A nanobody against a Microbacteriaceae tail assembly chaperone

The target is a tail assembly chaperone from Microbacteriaceae, possibly just one domain of it: MATPKTKSEDPGYDFDNWTEDDETKAILAAVPDVRFIIVERRFVGRLTDGTIIEVPLALSLDEVDELQADYSTPVDQFKAILKKLGGEESAKDFSSRDMVEAAILAEKYFRTLQRVQQAAFPE

The starting design is a nanobody (VHH): QVQLVESGGGLVQPGGSLRLSCAASRSLDDLFTTGWYRQAPGKERESVASHIFFLPPKYADSVKGRFTISRDNAKNTVYLQMNSLKPEDTAVYYCTTWSFADFGSSWGQGTQVTVSS

The structures here are models, so every effect on binding is a prediction rather than a measurement. Numbering runs sequentially along each chain and follows no antibody scheme.

The nanobody sits against a mostly helical surface, using all three CDRs. In CDR1, the backbone of D29 hydrogen-bonds to the target's R111, and F32 lies against the target's P74 and F110. In CDR2, F53 meets the target's R111 and Q114, F54 its F110, L113 and Q114, L55 its V64 and Q68, and K58 its Q68. In CDR3, W98 rests on the target's T73 and P74, F100 on its P74, A103, A106 and E107, and F103 on its V75, M99 and A103. This design is our current lead at the outset.

1. F53->W with F54->Y, computed against the starting design, is strongly positive for binding. In CDR2, W53 keeps the target's R111 and Q114 and extends to E107 and F110. Y54 keeps the target's F110 and L113, trades Q114 for L59 and L67, and hydrogen-bonds to Q77. A broader ring and an added hydroxyl plausibly suit this partly greasy, partly polar surface, though this mutant cannot divide the credit. Both edits are carried forward.

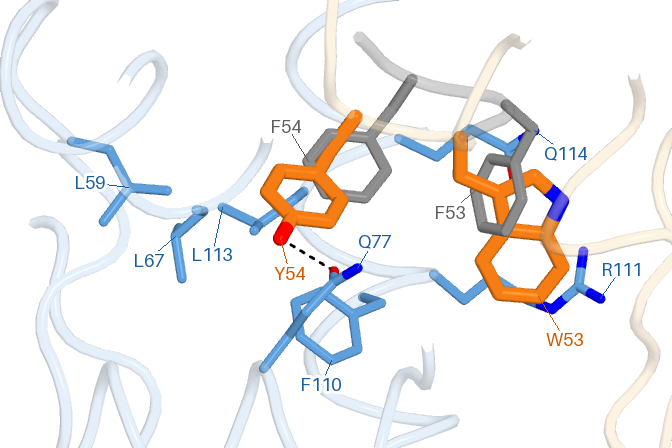
F54->Y and F53->W, with old side chains in gray, new ones in orange, and target residues including Q77, F110, R111 and L113 in blue. Only one of the repeated predictions is pictured each time, with dashes for its possible hydrogen bonds; some don't hold up in repeat predictions, and the text doesn't count them.

2. With L55->F, predicted engagement of the target intensifies. The ring keeps the leucine's contacts with the target's V64 and Q68 and adds L61. The binder's Y54 gains the target's V64 but gives up L59, and the binder's P56 loses a backbone hydrogen bond to the target's Q68. The gain could come from the added contact or from the loop settling differently. F55 joins the current lead.

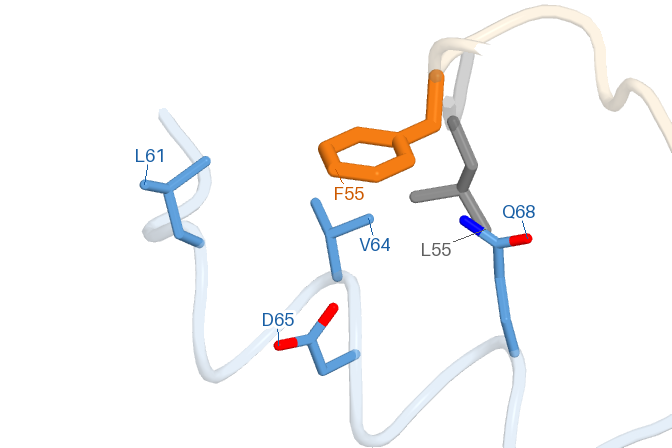
L55->F beside the target's L61, V64, D65 and Q68.

3. W53->F makes predicted binding much weaker. The smaller ring still meets the target's R111 and Q114 but no longer E107 or F110, and the binder's Y54 and F55 lose contacts too. This reversal shows that tryptophan matters in its own right here, probably by spanning the helix and steadying its CDR2 neighbors. W53 stays.

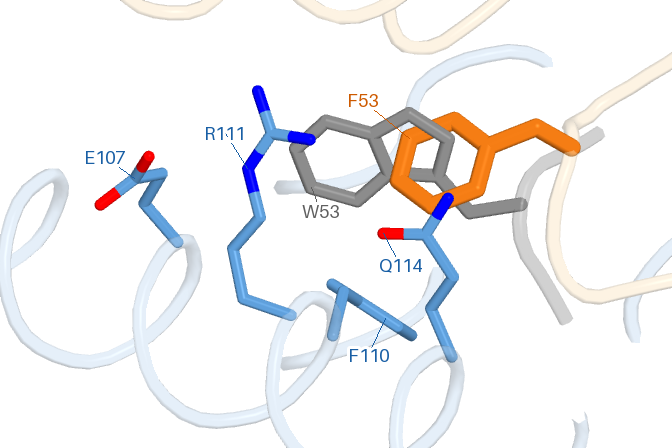
W53->F with the target's E107, F110, R111 and Q114.

4. The F100->L mutant is predicted to perform far worse than the current lead. In CDR3, the phenylalanine lies against the target's P74, A106 and E107; with leucine, the model cannot place the binder reliably. A flat ring may cover this patch in a way that a shorter, branched side chain cannot.

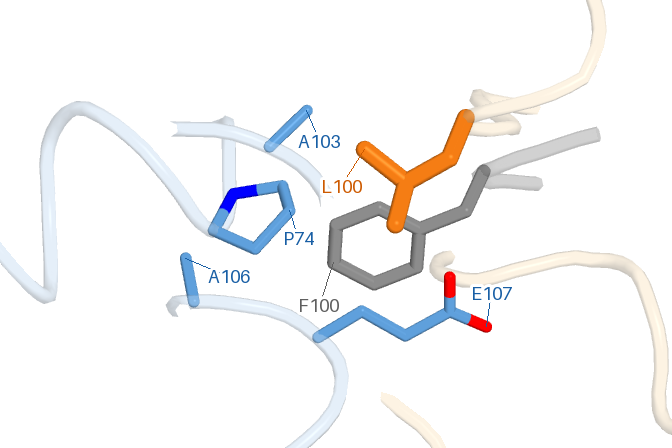
F100->L among the target's P74, A103, A106 and E107.

5. Y54->T leaves the binder's modeled hold much looser. The tyrosine contacts the target's V64, F110 and L113 and hydrogen-bonds to Q77. Threonine gives all that up for a contact with the target's Q114 and a hydrogen bond to Q117. Keeping a hydroxyl is apparently of little use without the ring's reach and nonpolar surface.

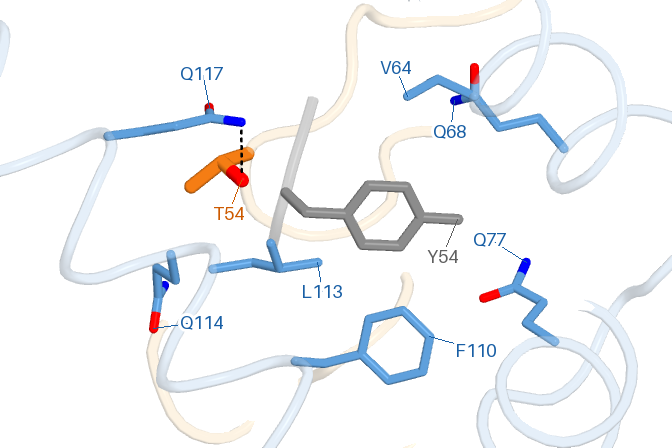
Y54->T with the target's V64, Q77, F110, L113, Q114 and Q117.

6. F100->W, computed against the current lead, is strongly negative for binding. Tryptophan touches the same target residues, P74, A106 and E107, so the local contacts don't explain the drop. Elsewhere, despite some new contacts, the binder's D30 loses its salt bridge to the target's R111, and the binder's Y54 its hydrogen bond to the target's Q77. The extra bulk may nudge the whole binder out of position.

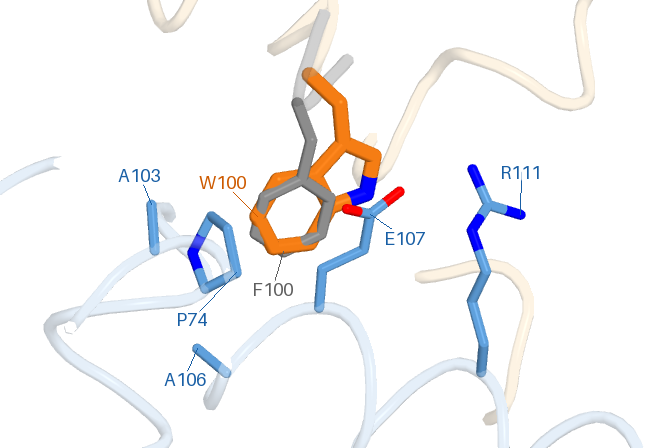
F100->W near the target's P74, A106, E107 and R111.

7. With F55->G, predicted engagement increases. The ring's contacts with the target's L61, V64 and Q68 vanish, leaving only a graze of V64. Meanwhile the binder's Y54 regains the target's L59, and the binder's F32 picks up the target's Q77. Since glycine beats phenylalanine, which beat leucine, size alone is no guide; this position may matter mainly for how it lets CDR2 seat Y54. G55 is carried forward.

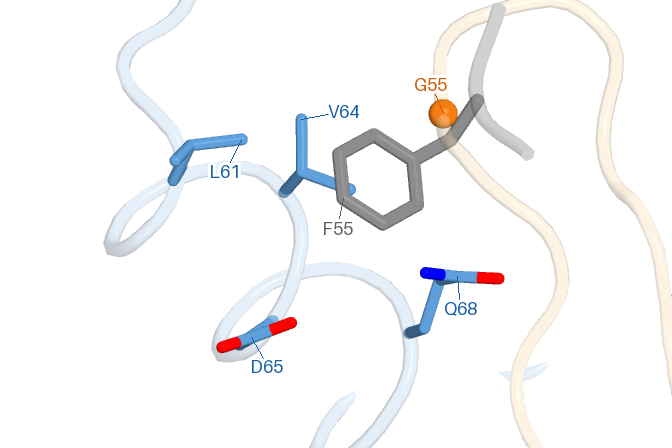
F55->G beside the target's L61, V64, D65 and Q68.

8. W53->N makes expected binding far weaker. The indole stretches across the target's E107, F110, R111 and Q114, whereas the asparagine mutant has no dependable docked position. Although much of this patch is polar, those long side chains offer carbon surface, which a small amide probably cannot cover.

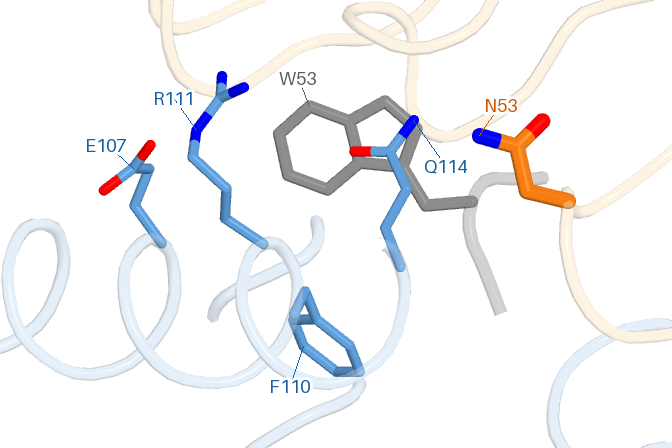
W53->N with the target's E107, F110, R111 and Q114.

9. The Y54->H mutant is predicted to fare much worse than the current lead. Tyrosine now nestles among the target's L59, V64, L67, F110 and L113 while hydrogen-bonding to Q77. With histidine, the binding geometry becomes uncertain. Its ring is aromatic, but likely too small and polar for this hydrophobic pocket.

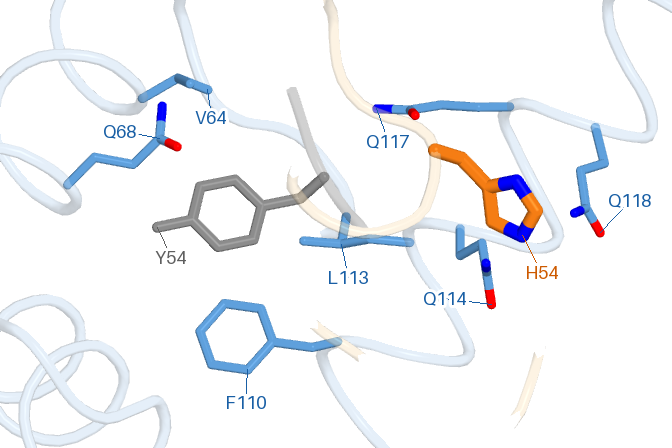
Y54->H, laid onto the earlier design's pose, with the target's V64, Q68, F110 and L113.

10. D30->I with F103->N leaves the predicted grip far looser, and no trustworthy complex emerges. The first edit removes the CDR1 charge that pairs with the target's R111. The second puts a polar amide where a CDR3 ring lay against the target's V75, M99 and A103. Either could be costly, and this mutant cannot separate them.

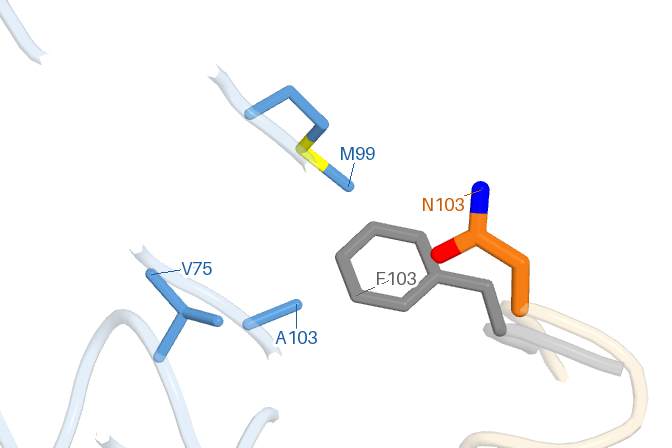
F103->N facing the target's V75, M99 and A103.

11. I52->Y with K58->T, computed against the current lead, is negative for binding. In CDR2, Y52 contacts the target's Q68 just as isoleucine does, while T58 brushes the target's Q68 and loses the lysine's faint touch on D65. The binder's backbone gains hydrogen bonds to the target's Q68 and Q117, but the D30 salt bridge to the target's R111 goes, as does Y54's contact with the target's L67. Those losses may outweigh the gains, though neither edit can be singled out.

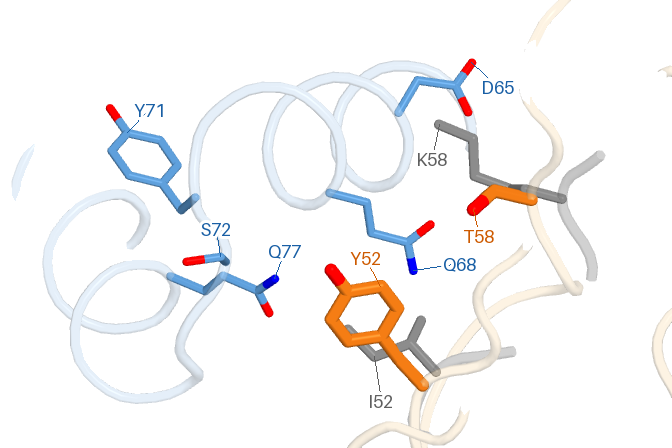
I52->Y and K58->T near the target's D65, Q68, Y71 and S72.

12. With Y54->L, predicted engagement falls sharply, and the model no longer settles on a convincing arrangement. Leucine is greasy enough for the pocket around the target's L59, L67 and F110, but it is shorter than tyrosine and cannot hydrogen-bond to the target's Q77. Hydrophobicity alone seems insufficient.

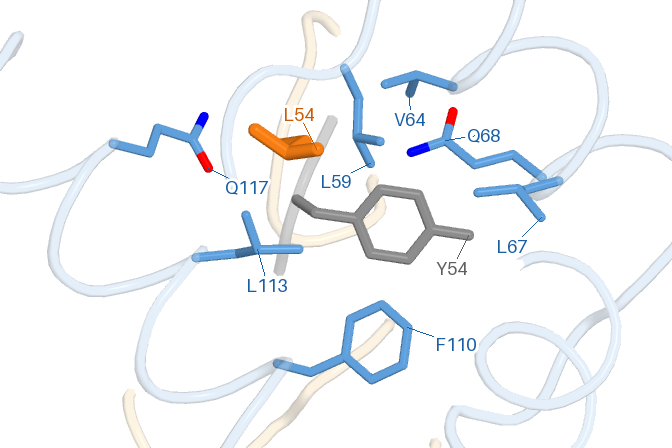
Y54->L among the target's L59, V64, L67, F110 and L113.

13. W53->F, now alongside G55, makes predicted binding much weaker. This time the phenylalanine keeps the target's F110, R111 and Q114 and misses only E107. However, the binder's Y54 comes away from the target's L59 and L67, again suggesting that the tryptophan helps hold its neighbor in place.

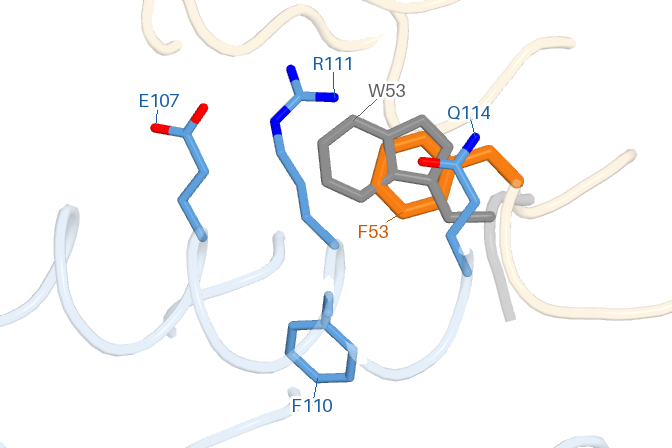
W53->F against the target's E107, F110, R111 and Q114.

14. The W98->Y mutant is expected to perform about on a par with the current lead. In CDR3, tyrosine keeps the tryptophan's contact with the target's P74 and adds T73. The binder's F100 gains the target's A106, while the binder's F103 loses the target's V75. Either ring seems adequate against the proline, and the current lead keeps W98.

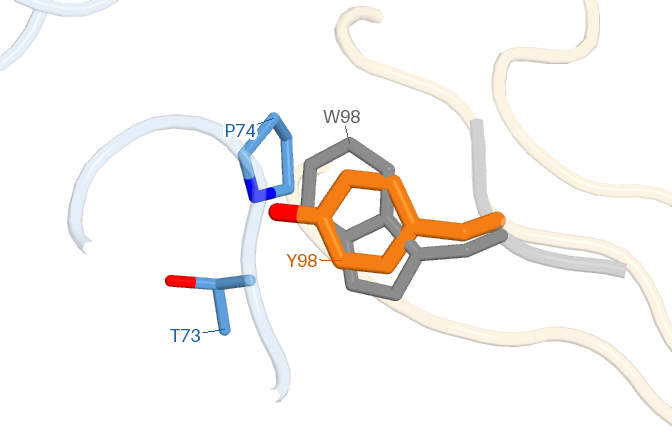
W98->Y beside the target's T73 and P74.

15. Y54->M leaves the modeled hold much looser, with no well-defined placement of the binder. Methionine is long and nonpolar, but offers neither a flat face for the pocket around the target's F110 and L113 nor a hydroxyl for its Q77. Flexibility is apparently no substitute for those features.

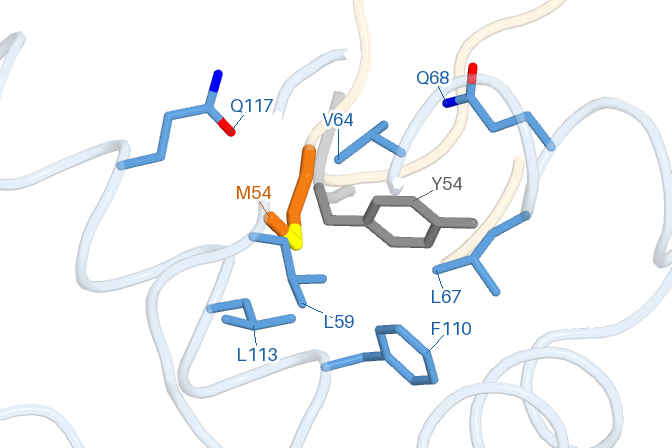
Y54->M among the target's L59, V64, L67, F110 and L113.

16. W53->Y, computed against the current lead, is negative for binding. Tyrosine retains the target's F110 and Q114 but loses E107 and R111, and the binder's Y54 gives up packing with the target's L59, L67 and Q77. Again a single ring seems to support CDR2 less well than the indole. The contacts don't explain why tyrosine costs less than phenylalanine.

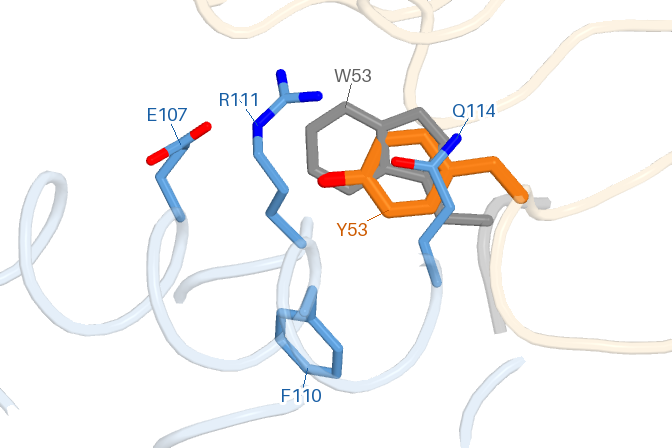
W53->Y with the target's E107, F110, R111 and Q114.

17. With F103->T, predicted engagement drops steeply, and the binder's position becomes doubtful. Threonine is probably too short and polar to replace a ring against the target's V75, M99 and A103. Here the edit stands alone, showing that losing this phenylalanine is enough to undermine the modeled interface.

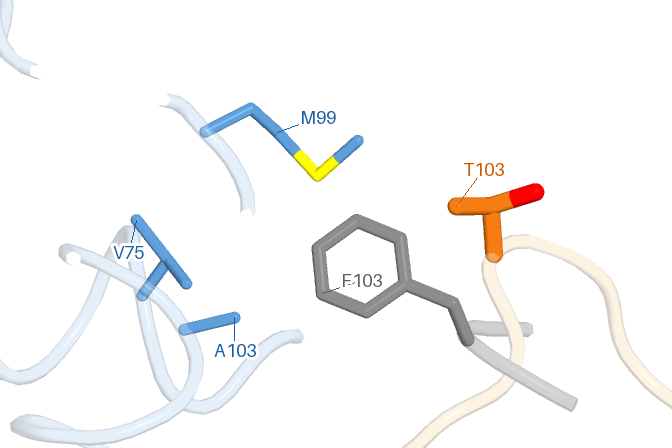
F103->T facing the target's V75, M99 and A103.

18. Y54->R with F103->M makes predicted binding far weaker, and yields no credible docking. Arginine brings a charge to the nonpolar pocket around the target's F110 and L113, while methionine replaces the ring against the target's V75, M99 and A103. The arginine is an obvious suspect, but the pairing leaves open whether methionine alone would be tolerated.

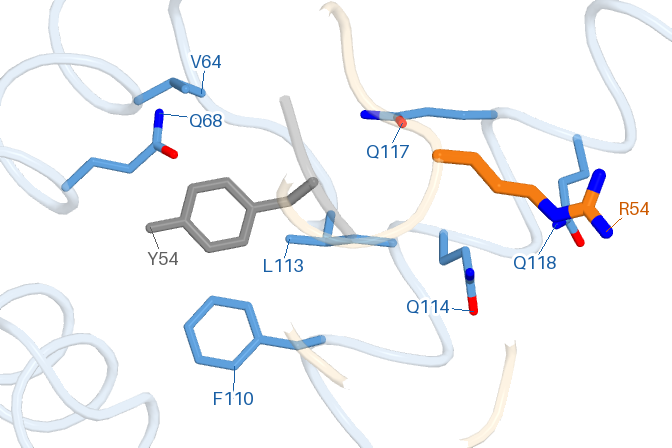
Y54->R, laid onto the earlier design's pose, with the target's V64, Q68, F110 and L113.

19. The I52->V mutant is predicted to perform much like the current lead. Valine keeps the isoleucine's contact with the target's Q68, and the binder's F100 picks up the target's A103 and A106 without evident benefit. The extra carbon of isoleucine seems to matter little, and I52 stays.

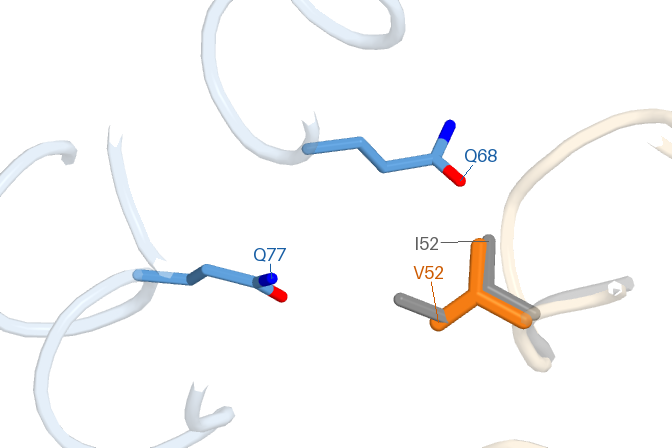
I52->V near the target's Q68 and Q77.

The best design overall is mutant 7, which differs from the start by F53->W, F54->Y and L55->G. Its interface is modeled with confidence, and its predicted binding is far better than the starting design's.

Its sequence is: QVQLVESGGGLVQPGGSLRLSCAASRSLDDLFTTGWYRQAPGKERESVASHIWYGPPKYADSVKGRFTISRDNAKNTVYLQMNSLKPEDTAVYYCTTWSFADFGSSWGQGTQVTVSS

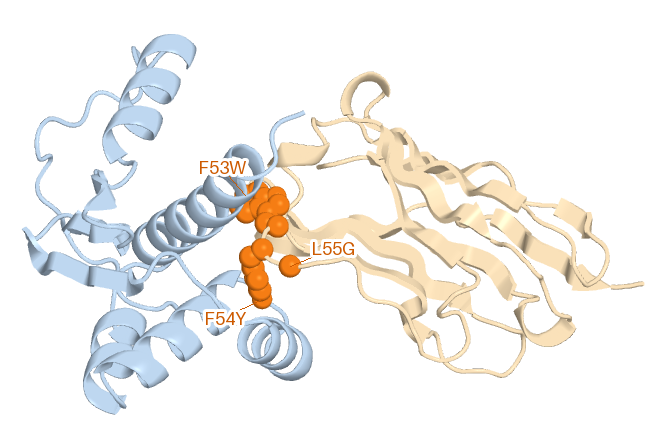
The whole final complex, with the target in pale blue, the binder in pale orange and the side chains that differ from the start as orange spheres.

For this target, the predictions favor an interface carried by well-fitted aromatic side chains. In CDR2, they favor tryptophan at 53, spanning the target's E107, F110, R111 and Q114, and tyrosine at 54, filling the hydrophobic pocket while hydrogen-bonding to the target's Q77. Glycine does best of the residues tried at 55, despite making almost no contact. In CDR3, they favor phenylalanine at 100, against the target's P74 and E107, and at 103, against its V75, M99 and A103. In CDR1, F32 and the D30 salt bridge to the target's R111 look worth keeping, though neither is tested alone. There is latitude for tryptophan or tyrosine at binder position 98, and for isoleucine or valine at 52.

The predictions argue against anything smaller than tryptophan at 53, histidine or non-aromatic side chains at 54, leucine or tryptophan at 100, and small polar residues at 103. Judge an edit by its effect on its neighbors as well, because a side chain can keep all its own contacts while the rest of the modeled interface suffers.